Q: The target is a bacterial Amphi-Trp domain-containing protein, possibly just one domain of it, with this sequence: MDLVKLEDKQTLSREDAAAHLRAIADELASGNDFRIERDGLRFVAKVPATVRLKVELEVEDDETELEIELTW

The starting design is an antibody Fv, made of these heavy-chain and light-chain variable domains: VH: QVQLVQSGAEVKKPGSSVKVSCKASGYTFTDYDIHWVRQAPGQGLEWIGYIDPEDGETEYNQNFKDKATITADESTNTAYMELSSLRSEDTAFYFCARDLGVLQYWGQGTTVTVSS VL: DIQLTQSPSSLSASVGDRVTMSCKSSQSLYFEQMDIYFLAWYQQKPGKAPKLLIYWADRLQSGVPSRFSGSGSGTDFTLTISSLQPEDIATYYCHQIRSLSTFGGGTKLEIK

Modelled complex:
């Protein structure tokens, strides 16, 4: 049961997807809180010094998925 | 622009059921929960429940668990609330609202009148 | 269950007055991961859907006049109108979604 769920779903070229991921990585590396604005609402997630990173590749008959997940 | 448009007013007899619709537009329907809220004439706001349209997960106010059933249809971007075994005390305005940490956008409301 | 108690239940004031109303929660509405309180204030005029004024205790919703403000923390919250206008006649509700969803009983505001 989610208190807040912010989703951003796009179909992008692989190069644009890479640029998006790099921007997210730069924000995390800055040491600042993670900030998102949606519908005029300003969301802030406090990111601690240590996070758990999961990278998972799932291959199925009709879909391949690369999942990148950060939790804390 | 985000819009929630509800179905029209309903007049029902006791013991029957009613299904109110809430059609969403201007955003990705599955990204946000939809809540239902009741307001009896001259009374305050009372939360009924919500649905996550992505997986159909629902939660209900305990007082409505045997009264209301909330569903969503992804193909038409529409949420529904069905009220069963209607009684005169179910006469009220019913609102849907979109949740993203706050109920920011509301439908216009649907009057349900239960009378003999 | 989280209960919200609003006071006063009704309030009468003159144009230009500073108006305050209270919402008290039976449990803390604090969410540490975002450092916010899941408390909102709504204005409702007869025959209309509620209109969001303040979200997360003290954030002004876009398009809402700056005479409206919210404050408070933990379990005690206040809505303030700094200079009451004729169009502010309405009923005001507080609302929480920290745990399920609960509305306060409302404060009915009238203009003298």
């Amino acid at each position: 049961m989610d208190l807040v769920k912010l989703e951003d779903k796009q179909t992008l070229s692989r190069e644009d997807a890479a640029a998006h991921l790099r921007a997210i990585a730069d924000e995390l590396a800055s040491g600042n809180d993670f900030r998102i604005e949606r519908d005029g609402l300003r969301f802030v997630a406090k990111v601690p010094a240590t996070v758990r990173l999961k990278v998972e590749l799932e291959v199925e008959d009709d879909e391949t998925e690369l999942e990148i997940e950060l939790t804390w | 622009q985000v819009q929630l448009v509800q179905s029209g007013a309903e007049v029902k007899k006791p013991g029957s059921s009613v299904k109110v619709s809430c059609k969403a537009s201007g955003y990705t329907f599955t990204d946000y929960d939809i809540h239902w809220v009741r307001q009896a004439p001259g009374q305050g706001l009372e939360w009924i429940g919500y649905i996550d349209p992505e997986d159909g997960e629902t939660e209900y106010n305990q007082n409505f668990k045997d009264k209301a059933t909330i569903t969503a249809d992804e193909s038409t971007n529409t949420a529904y609330m069905e009220l069963s075994s209607l009684r005169s005390e179910d006469t009220a305005f019913y609102f849907c609202a979109r949740d993203l940490g706050v109920l920011q956008y509301w439908g216009q409301g649907t009057t349900v009148t239960v009378s003999s | 269950d989280i209960q919200l108690t609003q006071s006063p239940s009704s309030l009468s004031a003159s144009v230009g007055d500073r108006v305050t109303m209270s919402c008290k929660s039976s449990q803390s509405l604090y969410f540490e991961q975002m450092d916010i309180y899941f408390l909102a204030w709504y204005q409702q005029k007869p025959g209309k859907a509620p209109k969001l004024l303040i979200y997360w205790a003290d954030r002004l919703q876009s398009g809402v006049p700056s005479r409206f403000s919210g404050s408070g923390s933990g379990t005690d919250f206040t809505l303030t109108i700094s200079s009451l206008q004729p169009e502010d006649i309405a009923t005001y509700y507080c609302h929480q979604i920290r745990s399920l969803s609960t509305f306060g009983g409302g404060t009915k505001l009238e203009i003298k």

How does it sit on the target?

A: It has no reliable placement, so its contacts cannot be described. All structures and outcomes here are computed, and none is confirmed by experiment. Residues are numbered sequentially along each chain, not by an antibody scheme. Each design is compared with its parent, the best design up to that point.

Q: What does light-chain L100P do in CDR-L3?

A: It is predicted to leave binding about the same. Proline restricts the backbone of a loop, but the antibody finds no definite position with either residue, so there are no contacts to interpret. The starting design remains the parent.

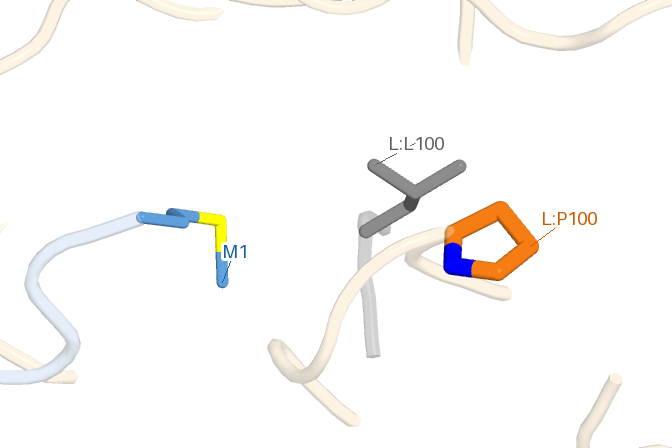
Light-chain L100P is shown near target Met1, with the old side chain in gray, the new one in orange and the target in blue. Only one of the repeated predictions is pictured each time, with dashes for its possible hydrogen bonds; the text goes by what most predictions agree on, which may be fewer bonds.

Q: What about heavy-chain D52W together with light-chain Y55F?

A: Predicted binding hardly changes, and neither mutation is kept. A large aromatic ring replaces an acid in CDR-H2, and a framework tyrosine loses its hydroxyl. The placement is uncertain before and after, so this says little about what either position needs.

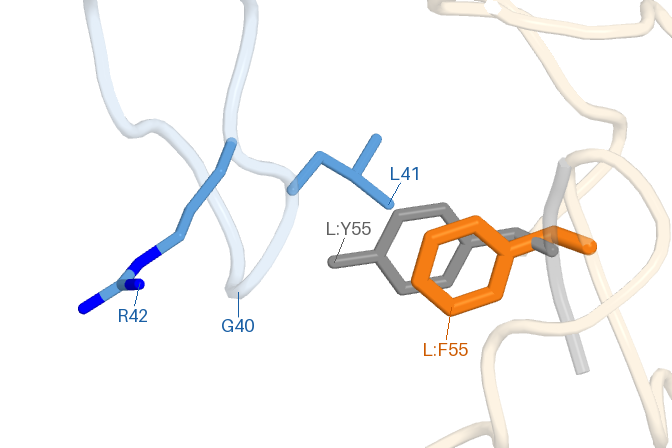
Light-chain Y55F is shown with target Gly40, Leu41 and Arg42.

Q: How does heavy-chain Y50R/E54Y/L100K fare?

A: This design is predicted to weaken binding and is dropped. It adds basic side chains to CDR-H2 and CDR-H3 and removes an acid, making the surface more positive. Without a dependable model of either complex, the loss cannot be traced to charge or to any one mutation.

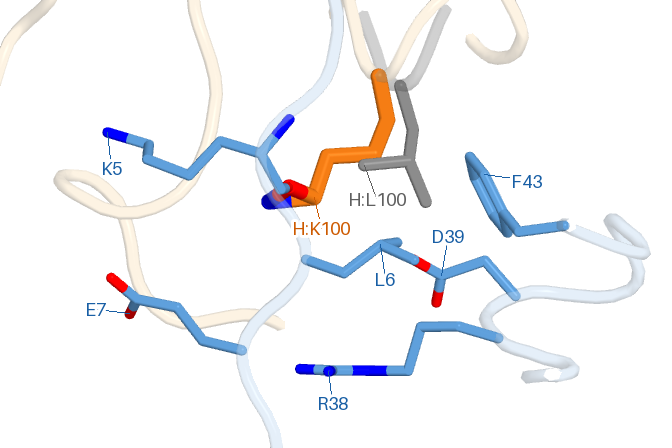
Heavy-chain L100K is shown with target Lys5, Leu6, Glu7, Arg38, Asp39 and Phe43.

Q: And heavy-chain L100Y alone?

A: Weaker binding is predicted, so the leucine stays. Tyrosine is bulkier and has a polar tip, and this CDR-H3 position may prefer a smaller, aliphatic side chain. That is only an inference, since the antibody still has no settled position.

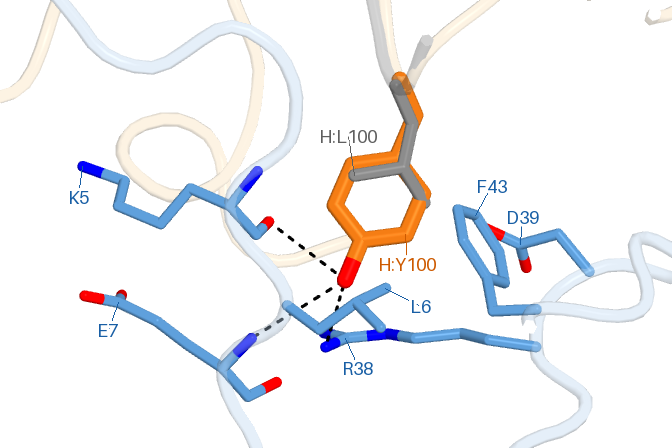
Heavy-chain L100Y appears among target Lys5, Leu6, Glu7, Arg38, Asp39 and Phe43.

Q: What happens with heavy-chain D33Y and light-chain I97K?

A: The pair is predicted to strengthen binding and gives a new parent. The antibody now takes up a defined position at the target's N-terminus. In CDR-H1, heavy-chain Tyr33 lies against target Met1 and Asp2, and hydrogen-bonds to both the backbone and the side chain of that aspartate. In CDR-L3, light-chain Lys97 rests against target Leu3 and hydrogen-bonds to its backbone.

A tyrosine plausibly suits this spot because it offers a broad ring and a hydrogen-bond donor, whereas the old aspartate could repel target Asp2. Lysine likewise supplies a side-chain donor that isoleucine lacks. The mutations arrive together, so neither can take the credit alone.

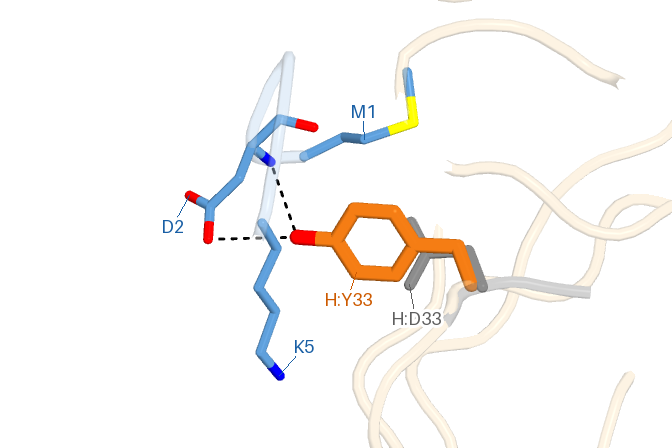
Heavy-chain D33Y is shown beside target Met1, Asp2 and Lys5.

Q: From that parent, what comes of heavy-chain Y32R/L100F with light-chain K97T?

A: Binding is predicted to weaken, and the parent stands. In the parent, heavy-chain Tyr32 hydrogen-bonds to target Asp39, heavy-chain Leu100 nestles among target Leu6, Arg38 and Phe43, and light-chain Lys97 holds the backbone of target Leu3. With all of these replaced, the antibody loses its defined placement. Any of the mutations could be responsible.

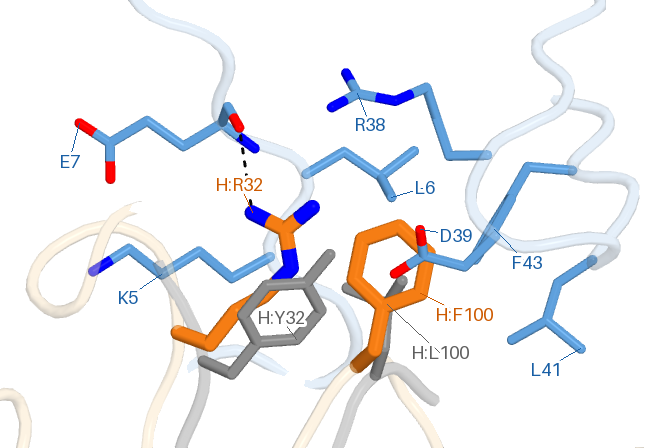
Heavy-chain Y32R/L100F is shown with target residues including Leu6, Arg38, Asp39 and Phe43.

Q: What is the effect of heavy-chain D31S in CDR-H1?

A: Binding is expected to stay much as it is, so the parent is unchanged. Heavy-chain Asp31 forms salt bridges with target Lys9 and Arg38, but also sits near the negative charge of target Glu7. Serine gives up the bridges and instead touches that glutamate and hydrogen-bonds to it. The lost attraction and the relieved repulsion may roughly cancel.

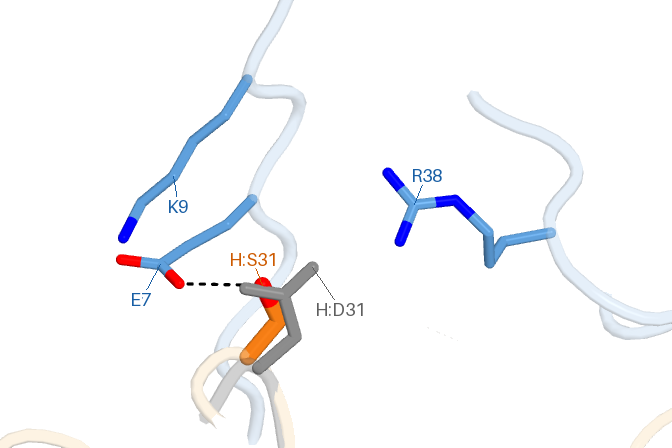
Heavy-chain D31S is shown with target Glu7, Lys9 and Arg38.

Q: And heavy-chain L100D with light-chain M34A?

A: Together they are predicted to weaken binding, and both are discarded. The heavy-chain leucine contacts target Leu6, Arg38 and Phe43, while light-chain Met34 in CDR-L1 covers target Val4 and Phe43. After the mutations, the complex can no longer be modelled reliably. A charged aspartate and a short alanine probably make poor partners for this largely hydrophobic patch, though their effects cannot be separated.

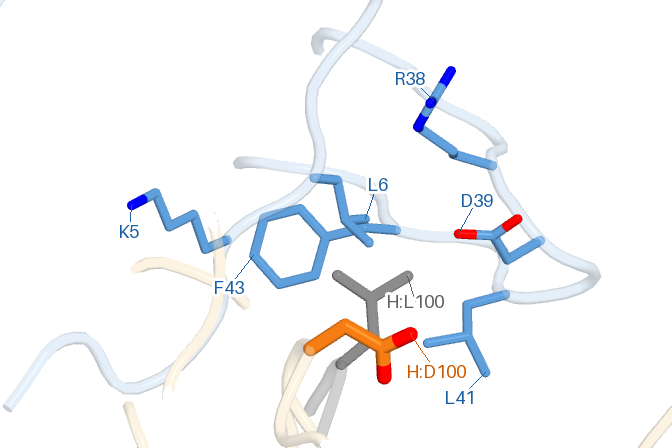
Heavy-chain L100D appears with target Lys5, Leu6, Arg38, Asp39, Leu41 and Phe43.

Q: What does light-chain R59D do in CDR-L2?

A: It makes no clear difference to predicted binding and is not adopted. The light-chain arginine only grazes target Arg42. Reversing its charge looks attractive on paper, but the aspartate makes no consistent contact with the target in this design.

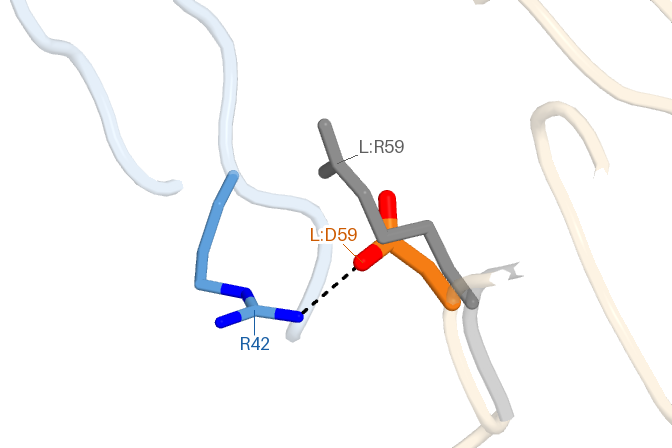
Light-chain R59D is shown near target Arg42.

Q: What if heavy-chain D31S is combined with light-chain R59D/S101V?

A: The combination is predicted to strengthen binding and becomes the parent. Heavy-chain Ser31 again trades the old salt bridges for a hydrogen bond to target Glu7. This time light-chain Asp59 forms a salt bridge with target Arg42. Light-chain Val101 in CDR-L3 brushes target Met1, where the serine has no lasting contact, while light-chain Lys97 stops resting against target Leu3.

Heavy-chain D31S and light-chain R59D are each neutral alone, so the gain may come from the valine or from the mutations acting together. No design isolates the valine.

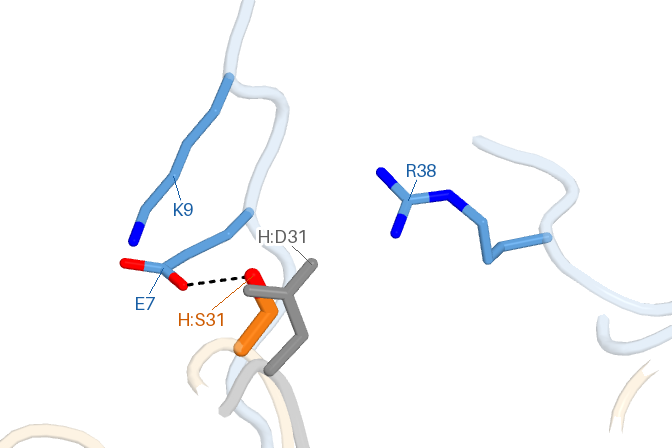
Heavy-chain D31S is shown in the combined design with target Glu7, Lys9 and Arg38.

Q: How does light-chain D59L compare with this parent?

A: Predicted binding is about level, and the aspartate stays. Leucine replaces the salt bridge to target Arg42 with a glancing touch. This suggests that the bridge adds little, perhaps because pairing charges also costs them their interactions with water.

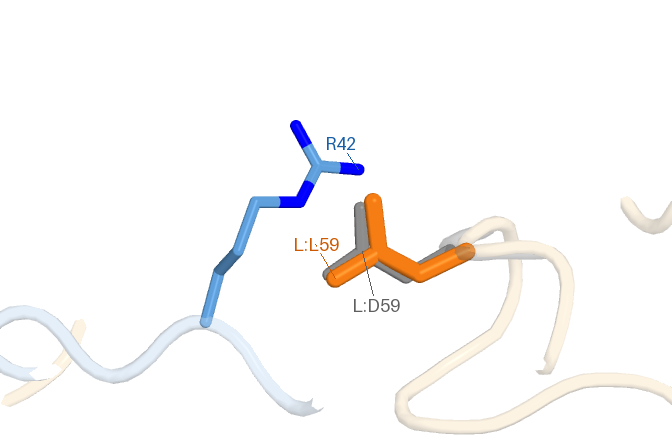
Light-chain D59L is shown beside target Arg42.

Q: What about heavy-chain Q104H with light-chain F31L/F38M?

A: Stronger binding is predicted, and all three mutations carry forward. In CDR-H3, heavy-chain Gln104 contacts target Leu41 and hydrogen-bonds to the backbone of target Asp39. Histidine gives up that bond and lies against both residues. In CDR-L1, light-chain Leu31 and Met38 keep the contact that the phenylalanines make with target Leu3, although the methionine no longer reaches target Val4.

Elsewhere, light-chain Trp56 exchanges its packing against target Arg42 for a hydrogen bond to that residue's backbone, and heavy-chain Val102 loses touch with target Leu41. More flexible side chains may fit better around target Leu3, or the histidine ring may sit better, but the contacts do not single out a cause.

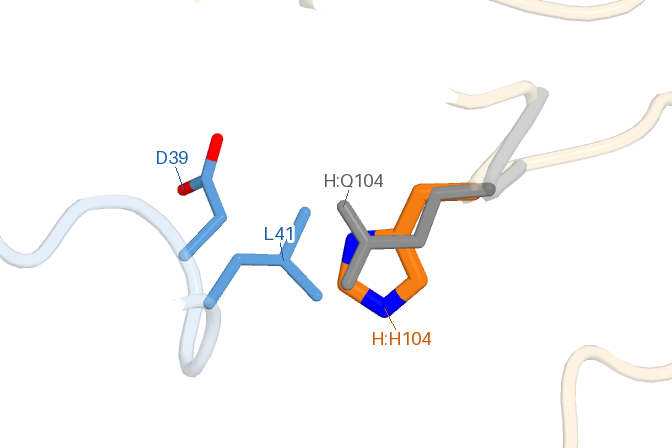
Heavy-chain Q104H is shown with target Asp39 and Leu41.

Q: What follows from light-chain L100G?

A: It is predicted to strengthen binding, and this design takes over as the parent. The leucine only skims target Met1 and the glycine has no regular contact with the target, so the contacts do not explain the gain. Glycine might relieve crowding or let CDR-L3 adopt a more suitable shape. The earlier, neutral proline is a poor comparison, because its parent has no defined placement.

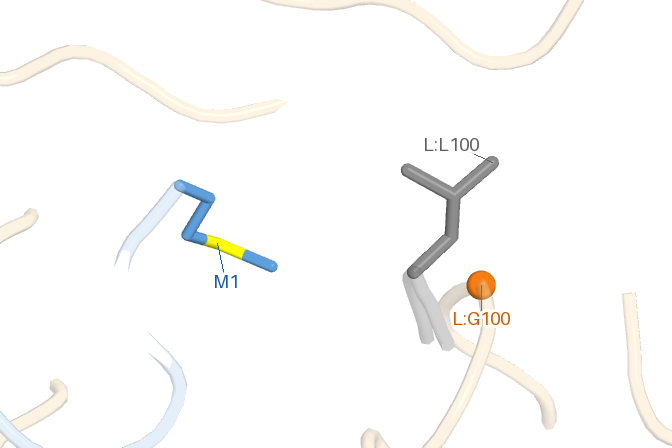
Light-chain L100G is shown near target Met1.

Q: And heavy-chain S31L with light-chain L31R?

A: These are predicted to weaken binding sharply, so the parent is retained. Heavy-chain Leu31 lies against target Glu7 and Lys9 but cannot make the serine's hydrogen bond. Light-chain Arg31 still contacts target Leu3. Nearby, light-chain Met34 loses target Phe43, while new contacts appear, including a hydrogen bond from heavy-chain Tyr50 to the backbone of target Met1.

A likely reading is that the chemistry is mismatched, with a hydrophobic side chain among charges and a charged one against a hydrophobic residue. Which matters more is unresolved.

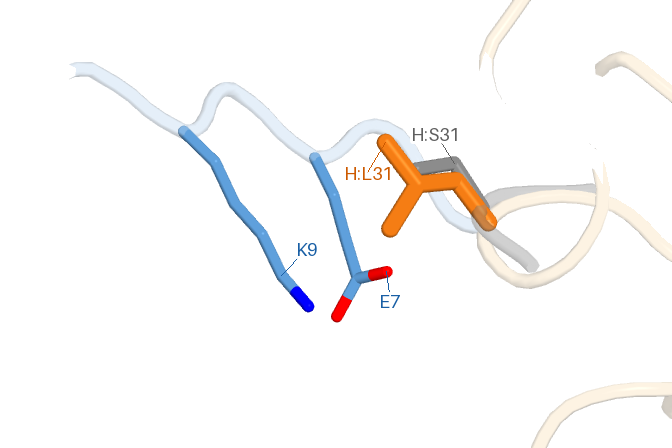
Heavy-chain S31L is shown with target Glu7 and Lys9.

Q: What does heavy-chain S31Y/Y33R/D52P do?

A: Binding is predicted to weaken greatly, and the design is set aside. Heavy-chain Tyr31 touches target Glu7 and Lys9 without the serine's hydrogen bond. Heavy-chain Arg33 still contacts target Asp2 and bonds to its backbone, but loses the bond to its side chain and the packing against target Met1 and Lys5. Heavy-chain Pro52 gives up the aspartate's salt bridge to target Lys5.

Heavy-chain His35 and Leu100 also lose target Met1 and Arg38, respectively, although heavy-chain Val102 regains target Leu41. The grip on the target's N-terminus seems to loosen, but no single mutation can be blamed.

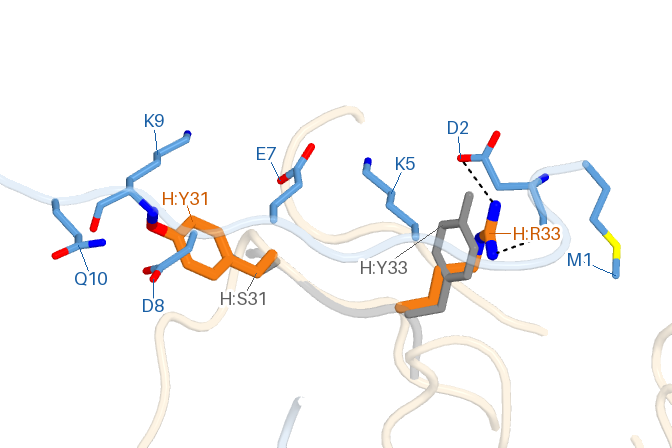
Heavy-chain S31Y/Y33R is shown with target residues including Met1, Asp2, Lys5, Glu7 and Lys9.

Q: How does heavy-chain Y32W fare?

A: Predicted binding is essentially unchanged, so the tyrosine stays. In this parent, heavy-chain Tyr32 hydrogen-bonds to target Arg38. Tryptophan instead spreads over target Lys5, Leu6 and Arg38, while heavy-chain Leu100 loses its contact with that arginine. The broader packing may simply offset what is lost.

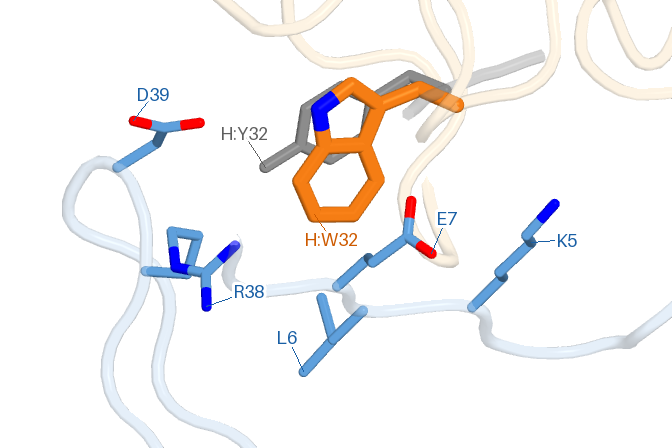
Heavy-chain Y32W appears with target Lys5, Leu6, Glu7, Arg38 and Asp39.

Q: Which design is best overall?

A: It carries heavy-chain D31S/D33Y/Q104H and light-chain F31L/F38M/R59D/I97K/L100G/S101V. It is predicted to bind far more strongly than the start, with moderate confidence in the modelled interface. Its sequences are: VH: QVQLVQSGAEVKKPGSSVKVSCKASGYTFTSYYIHWVRQAPGQGLEWIGYIDPEDGETEYNQNFKDKATITADESTNTAYMELSSLRSEDTAFYFCARDLGVLHYWGQGTTVTVSS VL: DIQLTQSPSSLSASVGDRVTMSCKSSQSLYLEQMDIYMLAWYQQKPGKAPKLLIYWADDLQSGVPSRFSGSGSGTDFTLTISSLQPEDIATYYCHQKRSGVTFGGGTKLEIK

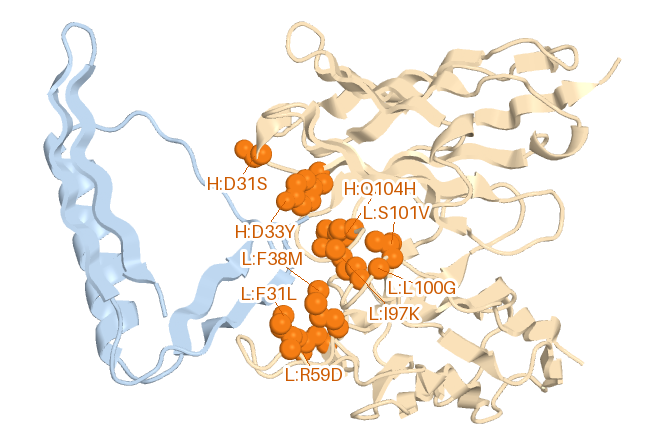
The whole final complex is shown with the target in pale blue, the binder in pale orange and the side chains that differ from the start as orange spheres.

Q: What does this target want from a binder?

A: The predictions favor a binder that holds both the target's N-terminal loop and its strand region from Arg38 to Lys46. At the N-terminus, they favor side chains that combine packing with hydrogen bonding: heavy-chain Tyr33 at target Met1 and Asp2, and light-chain Lys97 at target Met1 and the backbone of Leu3.

The hydrophobic surface appears to suit leucine and methionine. Heavy-chain Leu100 sits among target Leu6, Arg38, Leu41 and Phe43, light-chain Met34 covers target Val4, Phe43 and Val44, and light-chain Leu31 and Met38 meet target Leu3.

Around these, the favored design uses polar partners: heavy-chain Ser31 for target Glu7, heavy-chain Asp52 and Glu54 for target Lys5, and heavy-chain Arg98 and His104 for target Asp39. Glycine is preferred to leucine at light-chain position 100, while light-chain position 59 and heavy-chain position 32 tolerate some change.

The predictions disfavor designs with aromatic or charged residues at heavy-chain position 100, bulky ones at heavy-chain position 31, or arginine in place of heavy-chain Tyr33 or light-chain Leu31. Most of those warnings come from combined mutations, so they are less certain for any single position.